# Designing a minibinder against an acyl carrier protein

The target was an acyl carrier protein from Bacteroidota, a member of the family of small proteins that hold growing acyl chains during fatty acid synthesis. The site spanned helical segments and neighboring loops, where hydrophobic side chains lay among acidic ones.

Target sequence: MERNELLNEFKTRLRPYVTDKEVLEDFDEQTHLTNDLHINSAHVIDVVLDVENAFDILIDDASFEKITTVGSCIDLIIEKTAEKLQ

The starting binder had 68 residues: SLEEFVEALKSLKEERGDDPLVRAAVESFDFIEDVEENGDGDEDAREDEENARRKLRKILRILRRQEQ

Modelled complex:
């Protein structure tokens, strides 16, 4: 799956937790989930669960510190997808 | 089992009760407990319970890492 396709799918998974939809439309890889999208810390966990289910991956607790920007989340999805194929 | 979570949640509620993660952990625990007490859940309730258990485990691991 190409990176742009991952970005669009991830955006879909973020949408339920973003109040201001205009902020979501300006979305890019440097966008911060908490600072820019204003997703609270409890909802970051909901995003993680939704991503695990959508991409059929496991995101361990050591990886949670990497969940900062859209780009870091996409990198993590790619990483965990590669790990499950082993 | 819910018993493994009880002591951790009690301590967190007393120390960090205003923390949104702690509130989310308590909500997840209460949901799991409610589903288990009502015992005759359909397949959707079982899936929701499993998601709540996954959420609770992740939150507790995050909170424990923060204490280090």
């Amino acid at each position: 799956m190409e990176r742009n396709e991952l970005l669009n799918e991830f955006k879909t998974r973020l949408r339920p937790y973003v109040t201001d939809k205009e902020v979501l439309e300006d979305f890019d890889e440097q966008t911060h989930l908490t600072n820019d999208l204003h997703i609270n810390s409890a909802h970051v966990i909901d995003v993680v669960l939704d991503v695990e289910n959508a991409f059929d991956i496991l995101i361990d607790d050591a990886s949670f510190e990497k969940i900062t920007t859209v780009g870091s989340c996409i990198d993590l999805i790619i990483e965990k997808t590669a790990e499950k194929l082993q | 089992s819910l018993e493994e979570f009880v002591e951790a949640l009690k301590s967190l509620k007393e120390e960090r009760g205003d923390d949104p993660l702690v509130r989310a952990a308590v909500e997840s625990f209460d949901f799991i407990e409610d589903v288990e007490e009502n015992g005759d859940g359909d397949e959707d309730a079982r899936e929701d319970e499993e998601n709540a258990r996954r959420k609770l485990r992740k939150i507790l691991r995050i909170l424990r890492r923060q204490e280090q």

The target's I45, V48, L49 and F64 formed the hydrophobic part of the site, and its D46, D50, E52, D60 and D61 supplied negative charge. Helix 3 of the binder made most of the starting contacts, while helix 2 reached target S41.

All structures and changes in binding described here were computed from models of the interface, and none was measured. Each design was made from the best one so far, called the baseline, and compared with it.

## Helix 2 and the contact face of helix 3

The first design combined G17P, in a binder loop, with R65W, near the end of helix 3, and was predicted to be severely damaging. Binder G17 had made no lasting contact, whereas R65 had rested against target D61 and A62. The mutant could not be placed reliably on the target. Proline may have strained the loop, or tryptophan may have suited the acidic surface less than arginine, but the effects could not be separated.

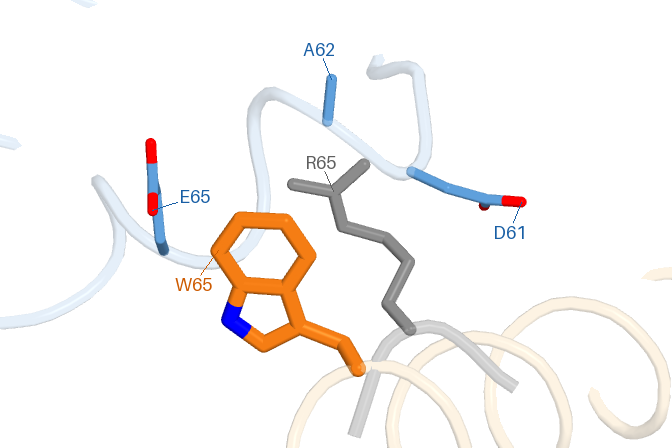
Binder R65W near target D61, A62 and E65, with the old side chain in gray, the new one in orange and target residues in blue. Only one of the repeated predictions is pictured each time, with dashes for its possible hydrogen bonds; the description keeps to bonds found in a majority of the models.

Pairing R65W with L21S, in binder helix 2, was also predicted to be highly damaging. Binder L21 had lain against target S41, and serine offered much less nonpolar surface there. Again no dependable complex emerged. The shared R65W was a suspect, although it was never tested alone.

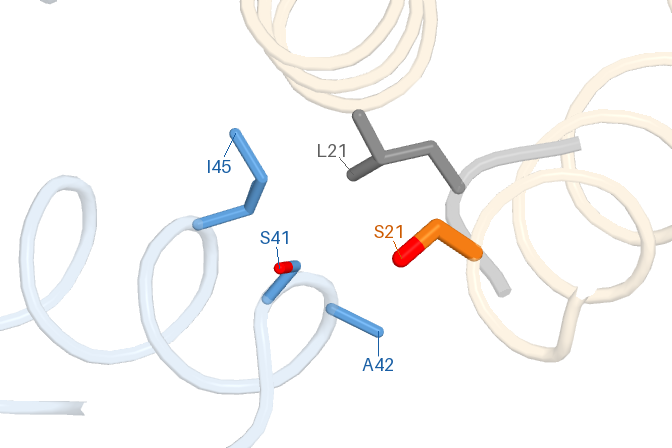
Binder L21S beside target S41, A42 and I45.

The next design, L21I with K55Y in helix 3, was predicted to be very damaging. Binder K55 had formed a salt bridge with target D46 and leaned on target L49. Tyrosine could not supply that charge, and isoleucine changed the shape presented to target S41. Either could have mattered, and the binding arrangement was too uncertain to show new contacts.

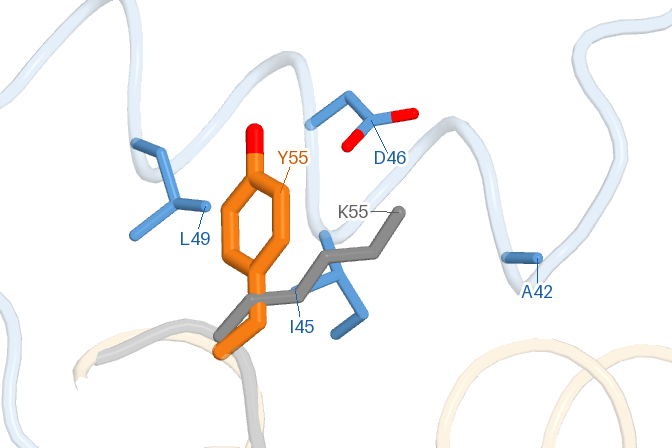
Binder K55Y, overlaid on the earlier design's pose, with target A42, I45, D46 and L49.

A24G, a single mutation in binder helix 2, was predicted to be advantageous. Both alanine and glycine only grazed target A42, so the local contact did not explain the gain. Elsewhere, binder K58 picked up a contact with target I45, suggesting that removal of the methyl group let the binder settle differently against the hydrophobic patch. A24G entered the baseline.

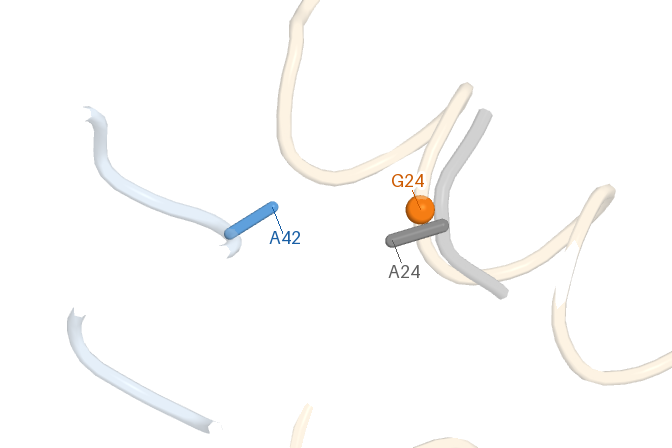
Binder A24G opposite target A42.

## The hydrophobic patch and its borders

N51Q and K58W, made together in binder helix 3, were predicted to be advantageous. Binder N51 had only brushed target L49 and N53. The longer glutamine lay against L49 and formed hydrogen bonds with target D50 and N53. At binder position 58, tryptophan gave up lysine's salt bridge with target E52, its hydrogen bond to the target I59 backbone and its contact with target L49. It kept target I45, V48 and F64 and spread onto target I59, D60 and D61.

Neighboring binder residues adjusted too. R54 moved its hydrogen bond from target N53 to the target I59 backbone, K55 shifted from target L49 to A42, and R65 gained a salt bridge with target D61. A broad aromatic ring plausibly covered the patch better than lysine, but this design alone could not divide the credit. Both mutations were carried forward.

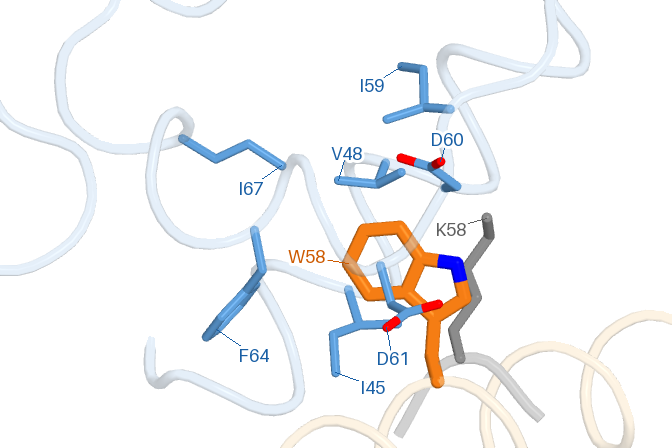
Binder K58W among target I45, V48, I59, D60, D61, F64 and I67.

Farther along helix 3, I62M with R65N was predicted to be strongly damaging. Methionine kept the isoleucine's contact with target F64 and added target I45, and binder L21 gained target A42. However, asparagine lost the arginine's salt bridge to target D61 and found no stable partner, while binder Q51 let go of target L49 and D50. The added nonpolar contacts apparently did not make up for these losses, though neither mutation was isolated.

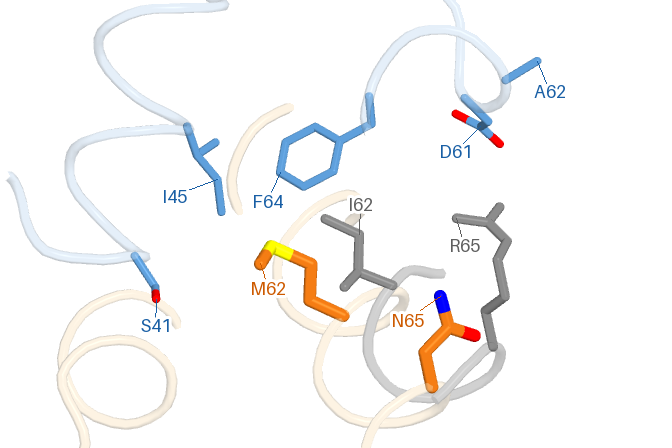
Binder I62M and R65N with target S41, I45, D61, A62 and F64.

Changing the binder by R54E and I59M, both in helix 3, was predicted to be severely damaging. Binder R54 had touched target L49, paired with target E52 and bonded to the target I59 backbone. The binder's own I59 had rested on target I45. No reliable complex was obtained for the mutant. Repulsion between the new glutamate and target E52 was a reasonable explanation, but methionine may have contributed.

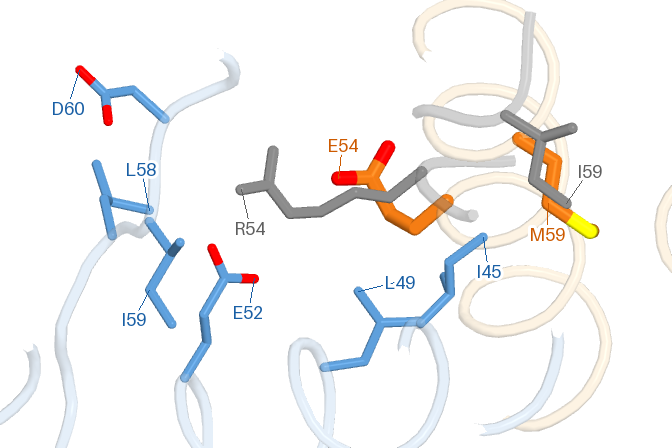
Binder R54E and I59M facing target I45, L49, E52 and I59.

L21I, now made alone in helix 2, was predicted to be highly damaging. Leucine had contacted target S41, whereas the isoleucine variant had no well-defined placement. These side chains are equal in size and similarly hydrophobic, so shape probably mattered: isoleucine branches closer to the backbone and fits differently in a helix. This mutation might also have been enough to spoil its earlier pairing with K55Y.

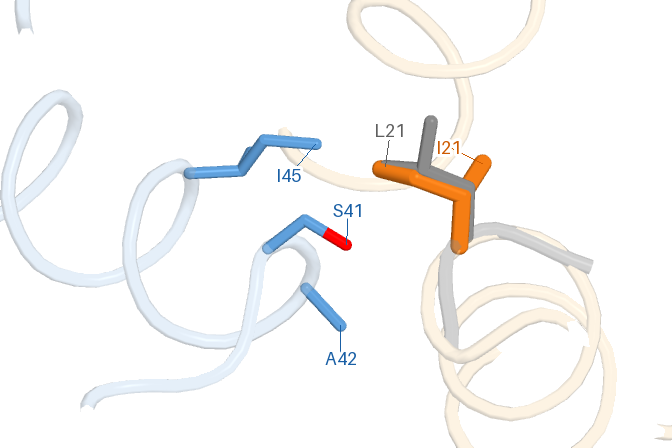
Binder L21I next to target S41, A42 and I45.

## Around target D46, L49 and E52

For Q51L with K55E, both in binder helix 3, the predicted effect was very damaging. Leucine could not reproduce the glutamine's hydrogen bonds to target D50 and N53. Binder K55 had lain against target A42, I45 and D46, and glutamate replaced its attraction to D46 with a likely repulsion. The mutant's position on the target was unresolved, so these explanations remained inferences.

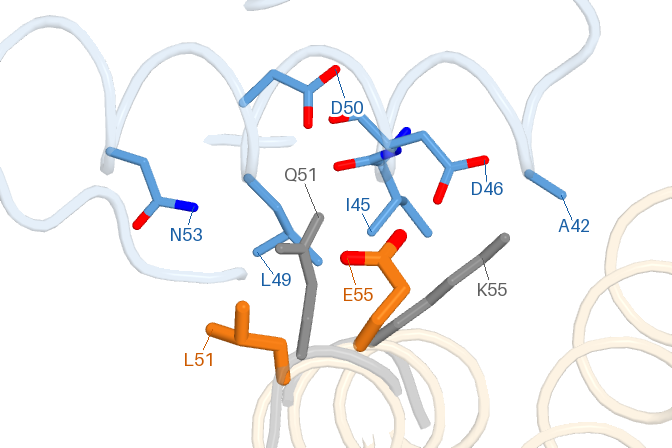
Binder K55E and Q51L, overlaid on the earlier design's pose, with target A42, I45, D46, L49, D50 and N53.

The single helix 3 mutation R54Y was predicted to be damaging. Tyrosine stayed against target L49, but made a hydrogen bond to target E52 in place of the salt bridge and lost the bond to the target I59 backbone. Binder Q51 also lost its hydrogen bonds to target D50 and N53. A neutral hydroxyl seemed a poor substitute for a positive charge beside this acidic residue.

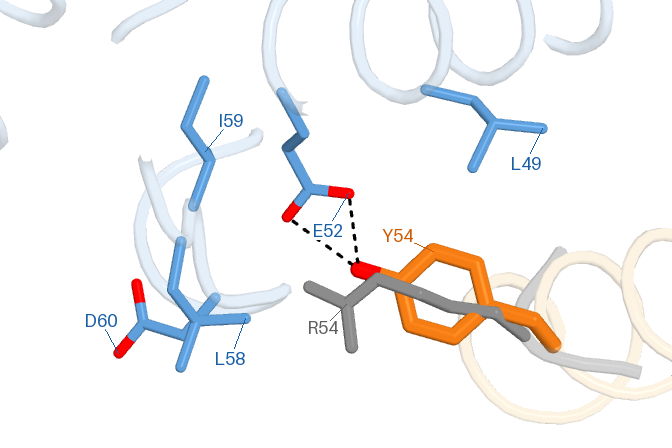
Binder R54Y near target L49, E52, L58, I59 and D60.

One helical turn away, Q51H was predicted to be advantageous. Histidine preserved the contact with target L49 and exchanged the hydrogen bonds to target D50 and N53 for one to target D46. Its compact ring may have combined packing and polar bonding with less flexibility than glutamine, suggesting that the placement of a hydrogen bond mattered more than having many. H51 replaced Q51 in the baseline.

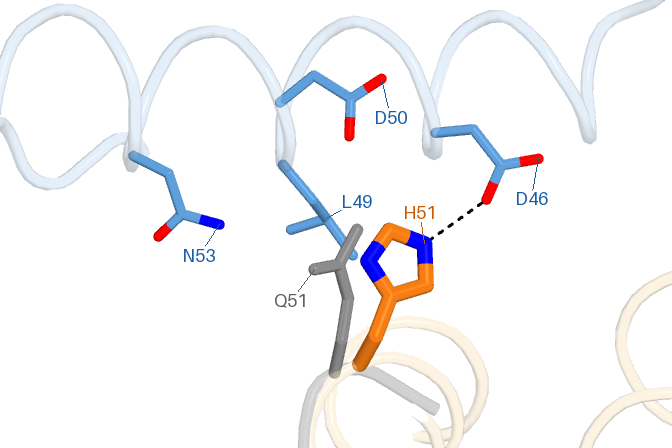
Binder Q51H with target D46, L49, D50 and N53.

## From target N40 and S41 to the hydrophobic patch

In binder helix 2, L21N was predicted to be severely damaging. The leucine had sat against target S41, and with asparagine no trustworthy arrangement was found. Serine, isoleucine and asparagine had now all appeared here in much poorer designs, although serine was never isolated. The modest contact with S41 hardly explained such sensitivity, so leucine's shape may also have supported the binder's own fold.

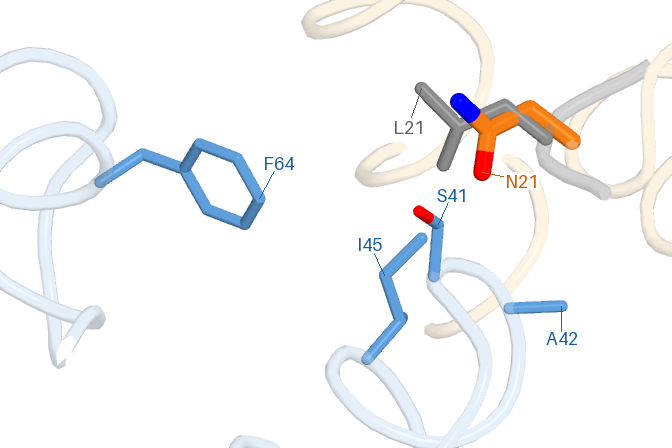
Binder L21N near target S41, A42, I45 and F64.

At the adjacent binder position, P20D was predicted to be damaging. Proline and aspartate both touched target N40, so the contacts offered no explanation. Proline may have steadied the start of helix 2, or an added negative charge may have been unwelcome near an acidic target.

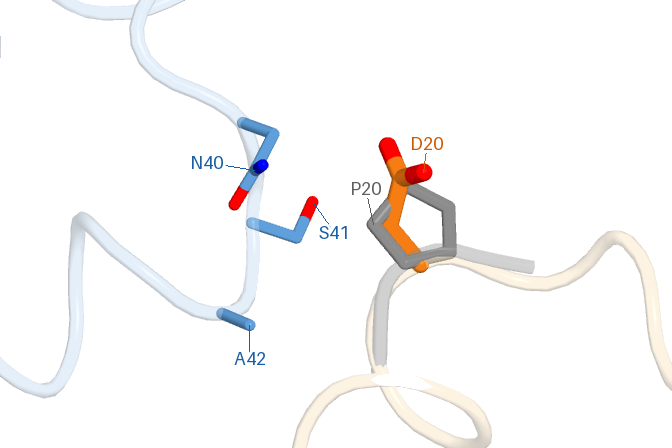
Binder P20D beside target N40, S41 and A42.

Combining P20D with the helix 3 reversion W58K was predicted to be strongly damaging. Binder D20 still touched target N40. Lysine recovered its links to target E52, L49 and the I59 backbone, but lacked the tryptophan's packing against target I59, D60, D61, F64 and I67. Binder R54 switched its hydrogen bond back to target N53. Binder R61 lost a salt bridge to target D61, and binder R65 lost a bond to that residue's backbone while gaining contact with target A62.

Because this design fared worse than P20D alone, the comparison supported a real contribution from tryptophan in the predictions, probably through its broad coverage of the patch.

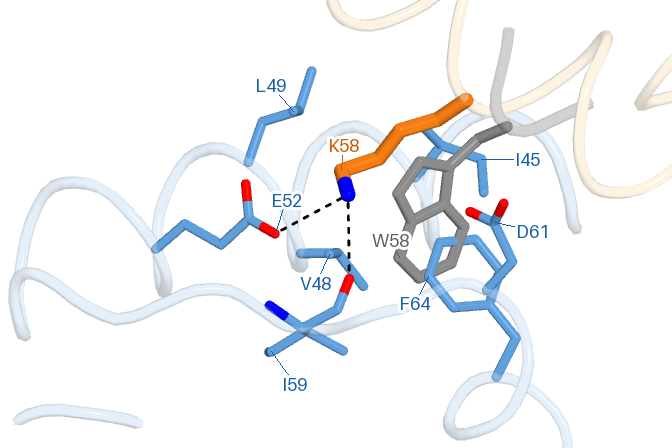
Binder W58K among target I45, V48, L49, E52, I59, D61 and F64.

## The acidic rim and positions beyond it

R53Q, in binder helix 3, was predicted to be tolerated, with essentially no change. Neither side chain engaged the target consistently, which probably explained why this positive charge was dispensable. Binder W58 lost its contact with target I67 at no evident cost. The mutation was not kept.

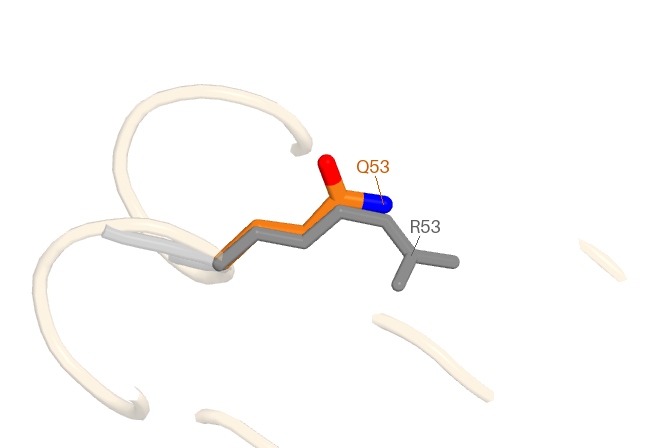
Binder R53Q, with no target residue near enough to be drawn.

Near the end of the same helix, Q66R was predicted to be tolerated and about neutral. Glutamine had made no persistent contact, while arginine formed a salt bridge with target E65. An exposed ion pair at the edge of an interface competes with water, which may explain the lack of benefit. The baseline retained Q66.

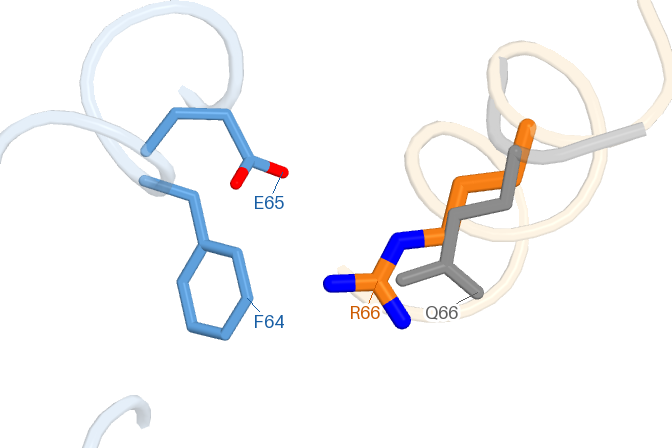
Binder Q66R near target F64 and E65.

R54Y, repeated on the baseline containing H51, was predicted to be highly damaging. This time tyrosine lay against target L49 and E52 and formed hydrogen bonds to both E52 and the target I59 backbone, but the salt bridge was again absent. Binder W58 lost target I67, and binder R65 lost its bond to the target D61 backbone. Setbacks on both baselines suggested that position 54 needed arginine's charge as well as its hydrogen bonding.

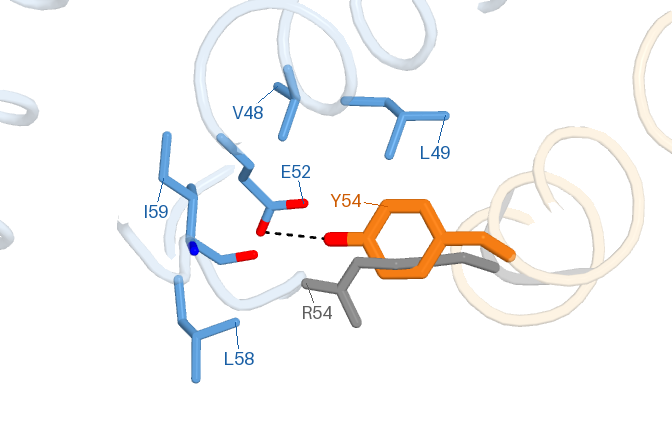
Binder R54Y with target V48, L49, E52, L58 and I59.

The binder loop mutation D40A was predicted to be tolerated, leaving the design about level with the baseline. Neither residue held a contact with the target, and removing a negative charge away from the interface brought no apparent benefit. It was not carried forward.

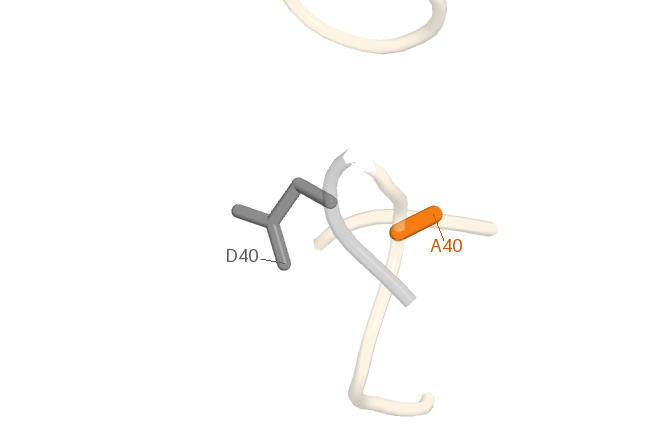
Binder D40A, with no target residue close enough to appear.

P20D in helix 2, together with R65L in helix 3, was predicted to be very damaging. Binder position 20 remained against target N40. Binder R65 had engaged target D61 through packing, a salt bridge and a backbone hydrogen bond, whereas leucine made no lasting contact. The setback exceeded that of P20D alone, pointing to the loss of this arginine as an additional cost.

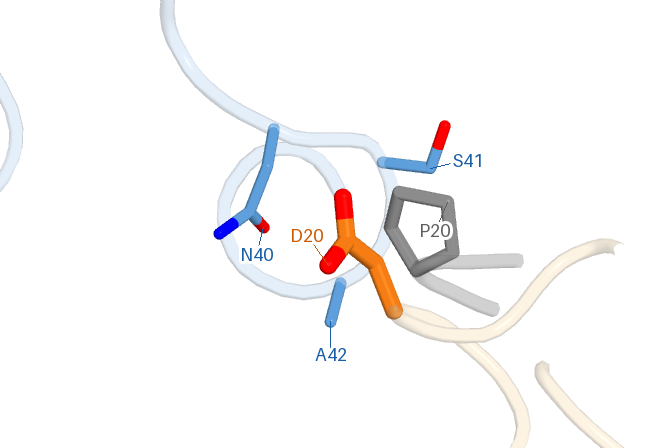
Binder P20D with target N40, S41 and A42.

## The complete interface

The best design was the baseline established by Q51H. It differed from the start by A24G, N51H and K58W, had a confidently modelled interface, and was predicted to be a far better binder than the starting design.

Final sequence: SLEEFVEALKSLKEERGDDPLVRGAVESFDFIEDVEENGDGDEDAREDEEHARRKLRWILRILRRQEQ

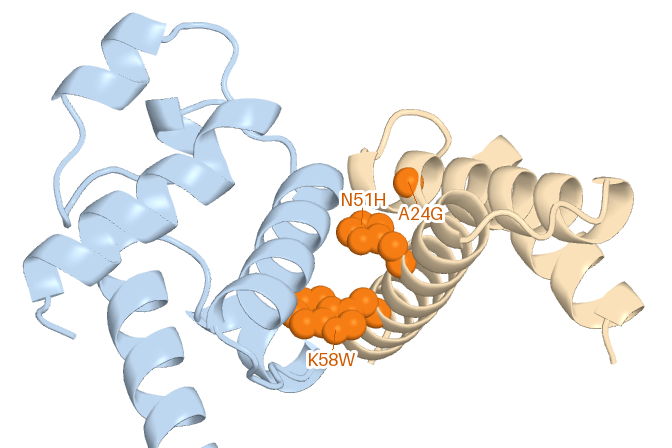
The whole final complex, with the target in pale blue, the binder in pale orange and side chains that differ from the start as orange spheres.

The predictions favored a helix that covered the target's hydrophobic patch and met the surrounding acids with complementary side chains. At the center, they preferred a large aromatic residue, binder W58, over target I45, V48 and F64. Binder I59 and I62 added nonpolar contacts, though neither was varied alone. Around them, the favored design placed positive side chains at binder R54 for target E52, binder K55 for target D46, and binder R61 and R65 for target D61, with the clearest evidence at positions 54 and 65. Binder position 51 did best with histidine, which could both lie on target L49 and bond to target D46. On helix 2, the preferred residues were P20, L21 and the small G24.

The predictions argued against neutralizing or reversing the charges at binder positions 54, 55 and 65, against aspartate at position 20, and against replacing L21, even with its isomer. Charge changes at the margin or away from the site, at binder positions 40, 53 and 66, made little predicted difference.